# Fitting a nanobody to a chemoreceptor zinc-binding domain

The surface this nanobody covers is a patch of helices and loops where tryptophan and leucine side chains lie among arginines, glutamines and acidic residues. It belongs to a chemoreceptor zinc-binding domain from unclassified Paracoccaceae. All structures and outcomes here are computed, and none comes from a binding experiment.

Target sequence: MVDVVAAKQEITDAIGAHGTWKMRLQTAAQTGRLQGRAVDLARDDLCRFGQWLGGLPPEMAGTDTAREVKRLHREFHNLAGGVARQVEAGDTAGARATLETGQLGECSTQLARALTSWKMALR

Starting nanobody: QVKLEESGGGLVQAGGSLRLSCAASERTFSKLAAAWFRQAPGAEREFVAVITWDGRSAYYADSVKGRFTISRDNAKVTVYLQMNNLKREDTAVYFCAVSKDFDMIAVKGFYDYWGQGTQVTVSS

Predicted complex (target, then binder):
């Protein structure tokens, strides 16, 4: 049994959290200071939303919507990890250039759209 | 500065129970997520459980789900870890930690303040 109210709250908080990460990475690329390690930021299973996704019941986890969200979430962490690795290596100019490609921002927008659709589909 | 002090550790037989406590020095504790981490000999410190500042939501490492329960009492400025059906692999130093950031919950680098740890030893 999925608690729909709780699921909607997790999805809502995930939209905010992943949007915040874009700004955090922009700041890190400017300052050269990264909170955490890039190897951890690249993992999609250490954040709150990743933990929630990993615990979904099979009937929810197997839906097209959940699979799409999982793919976008993993891609977001891969891209975020790439920027974080550049910052850790002292390559702030490279990190800024990578952010300027817009790939992370596009992924973030796609993830937010998928999450919003999922939230609306939950009755 | 939030100071954290763990207690309740000790020696327990496998299958037994322990309850850990972590007392905080500041009432600002009630605005922070509180977590337990553990470190076995030769291993990196690993996430065990976290609870939201208001106590309404908790998340657990897979290895402890169904056996451990995190709770908090903000009036007593304390977080607890009830550990049931203990196993030898639960042997570790257990650390209390707090964070304003409730996103990267399983990453030790996102916790701002840490206790000194309390030893839990599970014998066969």
């Amino acid at each position: 049994m999925v608690d729909v109210v709780a699921a909607k709250q997790e999805i809502t908080d995930a939209i905010g959290a992943h949007g915040t990460w874009k700004m955090r990475l922009q700041t890190a690329a400017q300052t050269g200071r990264l909170q955490g390690r890039a190897v951890d930021l690249a993992r999609d299973d250490l954040c709150r939303f990743g933990q929630w996704l990993g615990g979904l019941p099979p009937e929810m986890a197997g839906t097209d919507t959940a699979r799409e969200v999982k793919r976008l979430h993993r891609e977001f962490h891969n891209l975020a990890g790439g920027v974080a690795r550049q910052v850790e290596a002292g390559d702030t100019a490279g990190a800024r250039a990578t952010l300027e490609t817009g790939q992370l921002g596009e992924c973030s927008t796609q993830l937010a759209r998928a999450l919003t659709s999922w939230k609306m589909a939950l009755r | 500065q939030v100071k954290l002090e763990e207690s309740g550790g000790g020696l327990v037989q496998a299958g037994g129970s322990l309850r850990l406590s972590c007392a905080a020095s500041e009432r600002t504790f009630s605005k922070l997520a509180a977590a337990w981490f553990r470190q076995a000999p030769g291993a990196e410190r690993e996430f065990v459980a976290v609870i939201t500042w208001d106590g309404r939501s908790a998340y657990y490492a897979d290895s402890v789900k169904g056996r451990f329960t995190i709770s908090r009492d903000n009036a007593k400025v304390t977080v607890y870890l009830q550990m049931n059906n203990l196993k030898r692999e639960d042997t570790a130093v257990y650390f209390c930690a707090v964070s304003k950031d409730f996103d990267m919950i399983a990453v030790k680098g996102f916790y701002d303040y840490w206790g000194q740890g309390t030893q839990v030893t599970v014998s066969s």

Numbering is sequential along each chain, not by an antibody scheme. Replacements are always in the nanobody, whose CDR2 loop holds position 59 and whose CDR3 loop holds positions 101 to 110. Each variant is compared with the reference, the best design so far.

## Variant 1

Do tryptophan in place of Tyr59 and glutamate in place of Gly109 improve predicted affinity? Yes, they do.

Tyr59 hydrogen-bonds to target Glu10 and Arg48, whereas tryptophan simply rests against both. Gly109 only grazes target Gln35; glutamate makes a backbone hydrogen bond to it and touches Gly36, despite lying near the like-charged Asp40. Either replacement could be responsible, and both enter the reference.

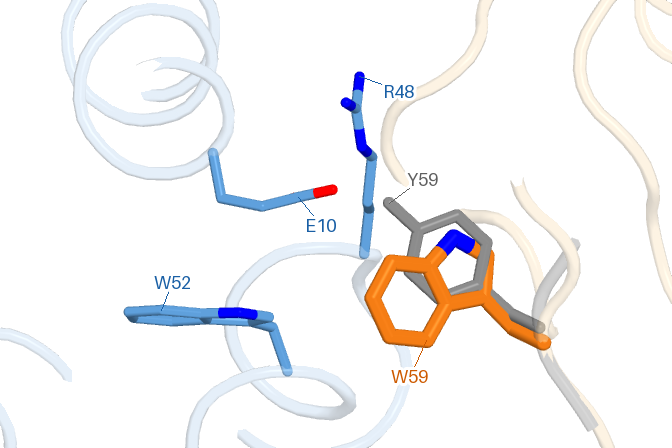
Tryptophan in place of Tyr59 near Glu10, Arg48 and Trp52, with the old side chain gray, the new one orange and target residues blue. Dashes in these pictures mark polar contacts in a single prediction; a bond that most other predictions lack is treated as absent in the text.

## Variant 2

Would leucine in place of Trp59 and tryptophan in place of Phe102 strengthen the modelled grip? No, they weaken it.

Leucine leaves target Glu10 and Arg48 for Trp52, and Trp102 scarcely reaches the Arg48 that phenylalanine lies against. Ile105 also loses its backbone hydrogen bond to target Leu46. Poorer coverage of the arginine may contribute.

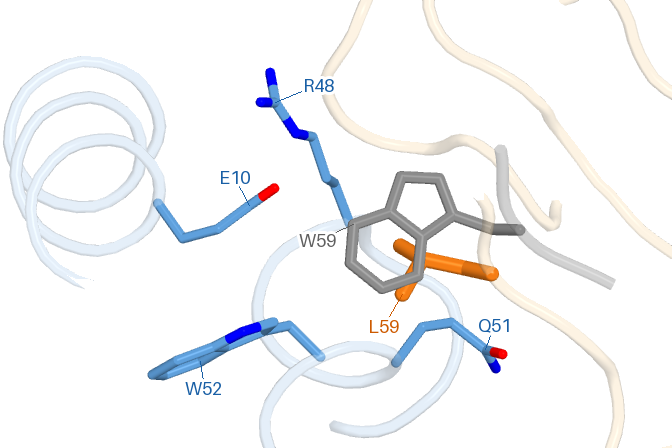
Leucine in place of Trp59, with target Glu10, Arg48, Gln51 and Trp52.

## Variant 3

Are aspartate in place of Ala106 and methionine in place of Phe110 a predicted help or hindrance? A major hindrance.

No reliable binding arrangement emerges. In the reference, Ala106 touches target Leu46 and bonds to its backbone, while Phe110 nestles against target Trp21, Gln35 and Leu41. Adding charge beside a leucine or removing the ring could each be costly.

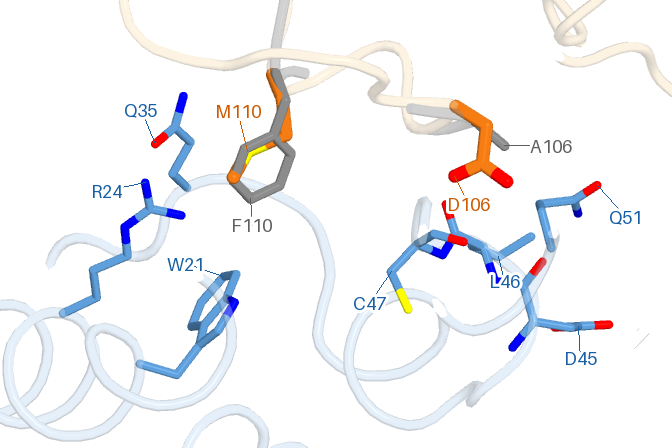
Methionine in place of Phe110 and aspartate in place of Ala106, overlaid on the reference pose near target Trp21, Gln35 and Leu46.

## Variant 4

With tryptophan in place of Asp103 and glutamate in place of Phe110, how well is the nanobody expected to bind? Probably less well than before.

Trp103 spreads across target Ala17, His18, Trp21 and their neighbours but lacks aspartate's hydrogen bond to Trp21. Glu110 trades hydrophobic contact for a hydrogen bond to target Trp21 and a salt bridge with Arg24. The nanobody shifts, breaking the salt bridges from its framework Glu44 to target Arg37 and from its Asp101 to target Arg24.

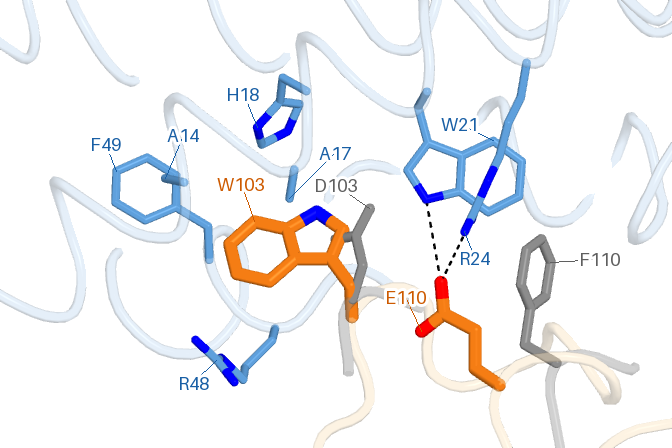
Tryptophan in place of Asp103 and glutamate in place of Phe110, with target Ala17, His18, Trp21 and Arg24.

## Variant 5

Does asparagine in place of both Asp103 and Ile105 raise predicted affinity? No, it falls sharply.

The complex cannot be modelled with confidence. Asp103 loses its charge beside target Trp21, and position 105 turns polar where isoleucine lies against target Cys47, Arg48 and Gln51. The two effects cannot be separated.

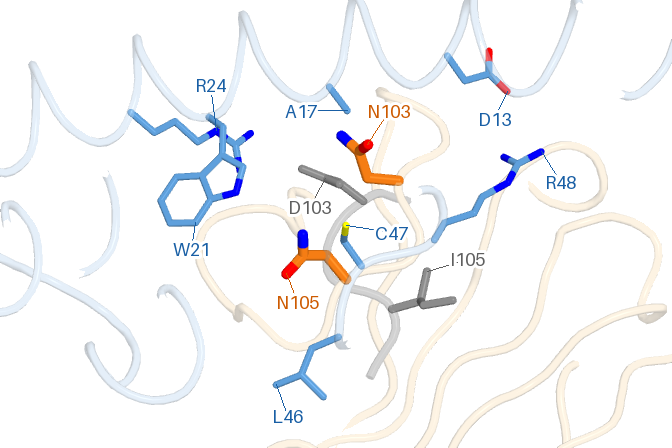
Asparagine in place of Asp103 and Ile105, with target Trp21, Cys47 and Arg48.

## Variant 6

Would tyrosine in place of Ile105 and tryptophan in place of Phe110 tighten the computed grip? No, they loosen it greatly.

No convincing placement is found. Both side chains grow, so crowding near target Cys47 or Trp21 is possible, though unproven.

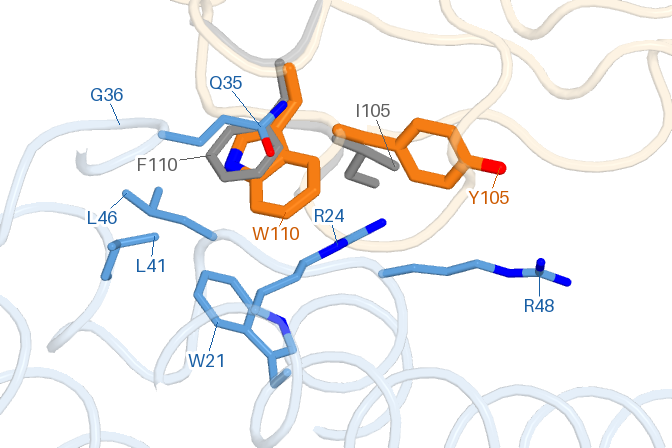
Tyrosine in place of Ile105 and tryptophan in place of Phe110, with target Trp21, Leu41, Leu46 and Arg48.

## Variant 7

Is leucine in place of Phe110 predicted to help or hinder? It hinders severely.

This replacement alone leaves the nanobody without a dependable pose. Leucine is still hydrophobic, which suggests that the site beside target Trp21, Gln35 and Leu41 needs phenylalanine's particular flat shape.

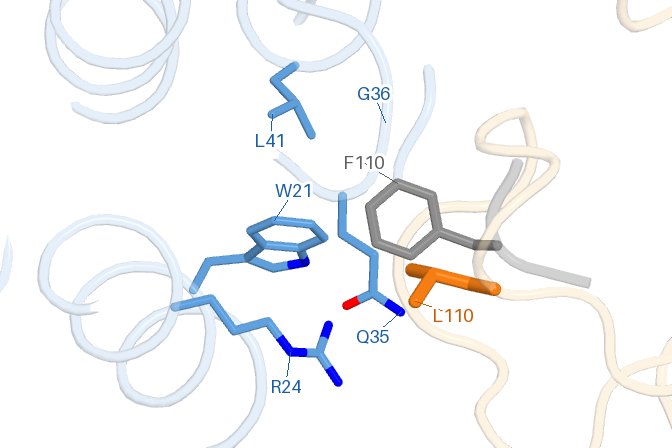
Leucine in place of Phe110, with target Trp21, Gln35 and Leu41.

## Variant 8

With proline in place of Ile105, how does predicted binding fare? Probably much worse than before.

Proline still touches target Cys47 and Arg48, but it has no backbone NH to donate, and the hydrogen bond to Leu46 disappears, as does contact with Gln51. Asp103 also loses its bond to target Trp21, and Met104 its contact with target Leu41, suggesting a disturbance along the loop.

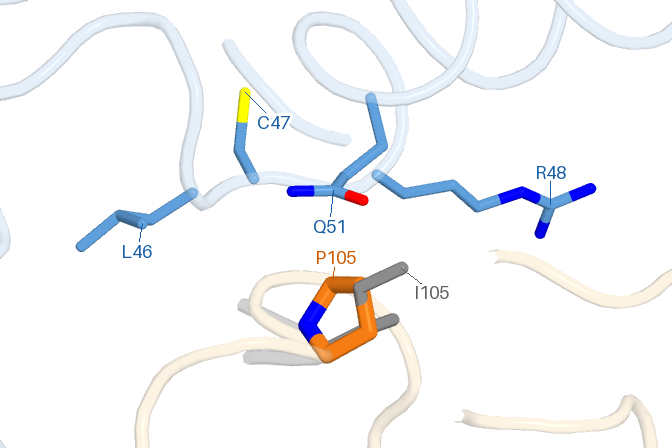
Proline in place of Ile105, with target Leu46, Cys47, Arg48 and Gln51.

## Variant 9

Does serine in place of Asp103 give better computed affinity? No, far poorer.

Serine keeps the backbone bond to target Arg48 and hydrogen-bonds to Arg24, but no longer engages Ala17 or Trp21. Aspartate's longer, charged side chain seems better suited to accepting a hydrogen bond from the tryptophan's ring NH.

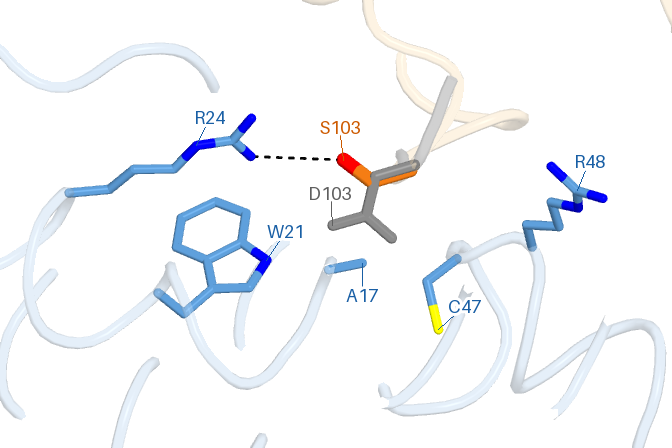
Serine in place of Asp103, with target Ala17, Trp21, Arg24 and Arg48.

## Variant 10

Would leucine in place of both Asp101 and Ile105 strengthen predicted binding? No, it weakens markedly.

Leu105 keeps isoleucine's contacts, whereas Leu101 cannot form aspartate's salt bridge with target Arg24 and hardly meets it. Asp103's bond to target Trp21 also goes. The lost polar interactions are plausible causes, but neither replacement is tested alone.

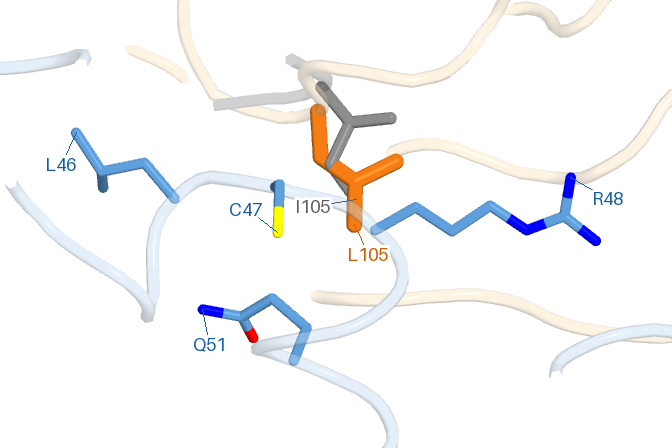
Leucine in place of Ile105, with target Leu46, Cys47, Arg48 and Gln51.

## Variant 11

What is the computed verdict on glutamine in place of Ile105 and methionine in place of Val107? A serious hindrance.

Compact, branched side chains, with Val107 against target Asp40 and Leu46, give way to longer, flexible ones. With no trustworthy pose, contacts cannot show which replacement matters.

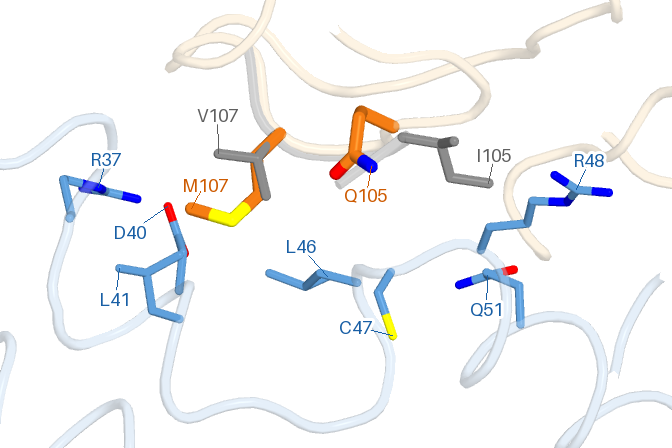
Glutamine in place of Ile105 and methionine in place of Val107, overlaid on the reference pose near target Asp40, Leu46 and Cys47.

## Variant 12

With glutamate in place of Phe102 and aspartate in place of Glu109, how well should the nanobody bind? Probably better than before, by the prediction.

Glu102 forms a salt bridge with target Arg48, which phenylalanine only leans on. Asp109 keeps glutamate's contacts with target Gln35 and Gly36 and remains near Asp40. The charge pairing is an appealing explanation, though it is not isolated. Both replacements join the reference.

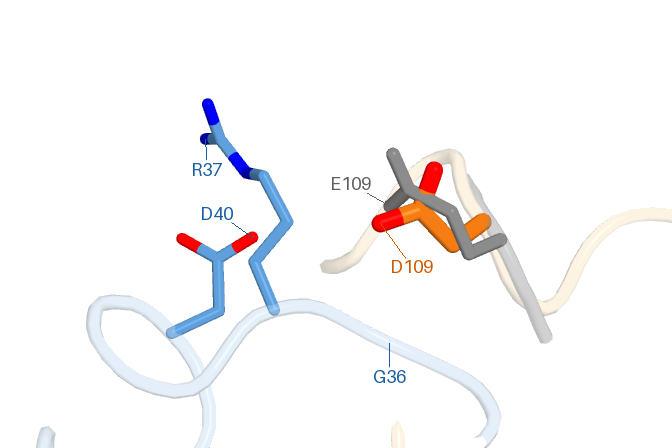
Aspartate in place of Glu109, with target Gly36, Arg37 and Asp40.

## Variant 13

Do asparagine in place of Glu102 and leucine in place of Phe110 improve modelled affinity? No, it becomes much poorer.

Neutral Asn102 loses the salt bridge with target Arg48 and finds no stable partner. Leu110 retains target Trp21 and Gln35 but not Gly36. Asp109 gains a salt bridge with target Arg37, while Asp101 loses its own with target Arg24. Since leucine alone is damaging in variant 7, asparagine's share is unclear.

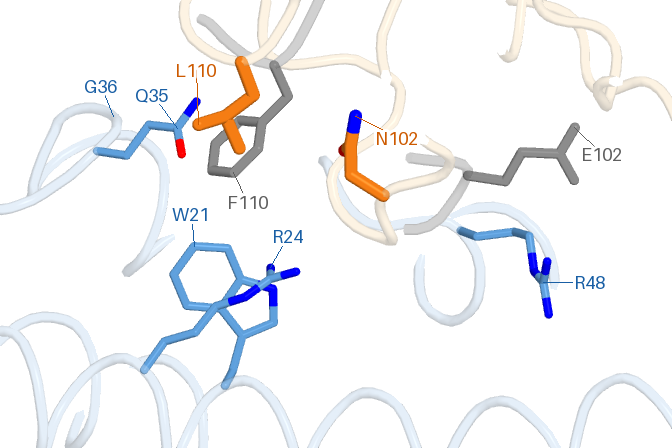
Leucine in place of Phe110 and asparagine in place of Glu102, with target Trp21, Gln35, Gly36 and Arg48.

## Variant 14

Would glutamate in place of Trp59 and valine in place of Phe110 firm up the predicted grip? No, it slackens considerably.

The modelling settles on no credible arrangement. Both aromatic rings are removed, one from target Glu10, Arg48 and Gln51, the other from Trp21. Repulsion between the new glutamate and target Glu10 may add to the cost.

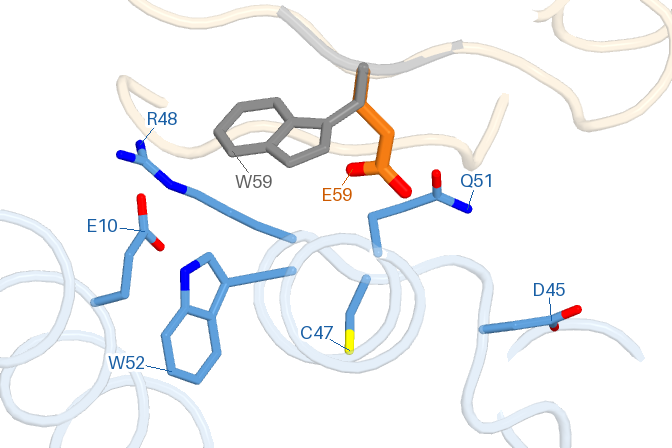
Glutamate in place of Trp59, overlaid on the reference pose near target Glu10, Arg48 and Gln51.

## Variant 15

Is methionine in place of Ala106 an expected help or hindrance to binding? A help.

Methionine preserves alanine's backbone bond and contact with target Leu46 and extends to Gln51, which Ile105 stops touching. The longer, uncharged side chain probably covers this surface more fully. This variant becomes the reference.

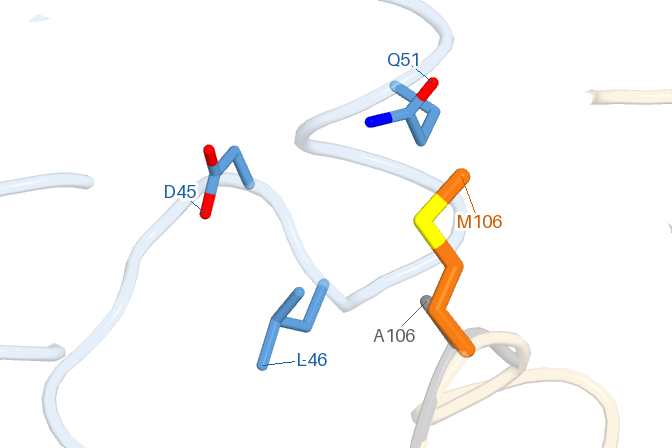
Methionine in place of Ala106, with target Asp45, Leu46 and Gln51.

## Variant 16

With arginine in place of Val107 and isoleucine in place of Phe110, how does computed binding compare? It is probably far weaker.

Arginine could in principle pair with target Asp40, but no dependable pose appears. Valine's fit against target Leu46 and phenylalanine's against Trp21 are given up together, so the cause stays uncertain.

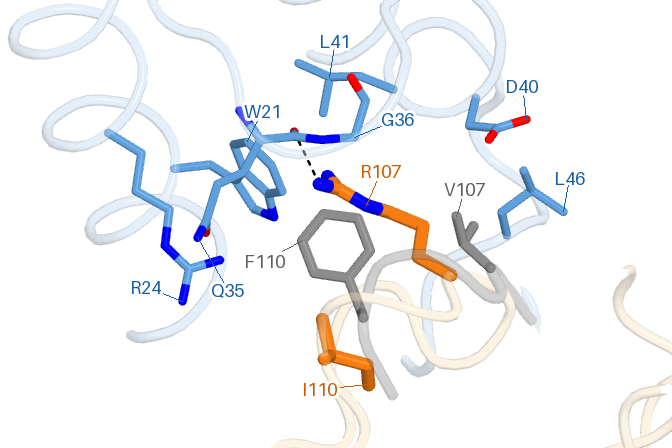
Arginine in place of Val107 and isoleucine in place of Phe110, with target Trp21, Asp40, Leu41 and Leu46.

## What the predictions favor

The best design is variant 15, carrying Trp59, Glu102, Met106 and Asp109. Its interface is modelled confidently, and its predicted binding is far better than the starting nanobody's.

Final nanobody: QVKLEESGGGLVQAGGSLRLSCAASERTFSKLAAAWFRQAPGAEREFVAVITWDGRSAWYADSVKGRFTISRDNAKVTVYLQMNNLKREDTAVYFCAVSKDEDMIMVKDFYDYWGQGTQVTVSS

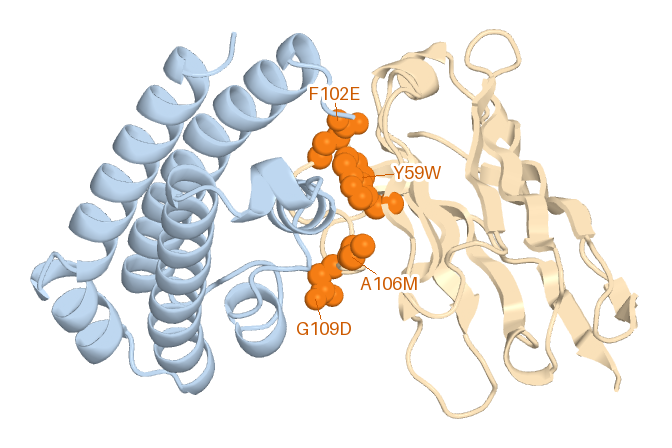
The whole final complex, with the target pale blue, the nanobody pale orange and side chains that differ from the start as orange spheres.

The predictions favor a CDR3 whose backbone hydrogen-bonds to target Leu46 and Arg48, with Asp103 bonded to target Trp21 and Phe110 set against Trp21, Gln35, Gly36 and Leu41. Between them, Met104, Ile105, Met106 and Val107 supply hydrophobic contact around target Leu41, Leu46 and Cys47, with methionine preferred to alanine at 106.

Around this core, the better designs surround target Arg48 with Trp59 and an acidic residue at 102, and place another acidic residue at 109 beside target Gln35, although these arrive in paired replacements. Framework Glu44 keeps its salt bridge with target Arg37.

The clearest things to avoid are leucine at 110, proline at 105 and serine at 103, each very costly alone. Every other variant that alters Asp103, Ile105 or Phe110 is also predicted to bind worse, even when it makes new contacts.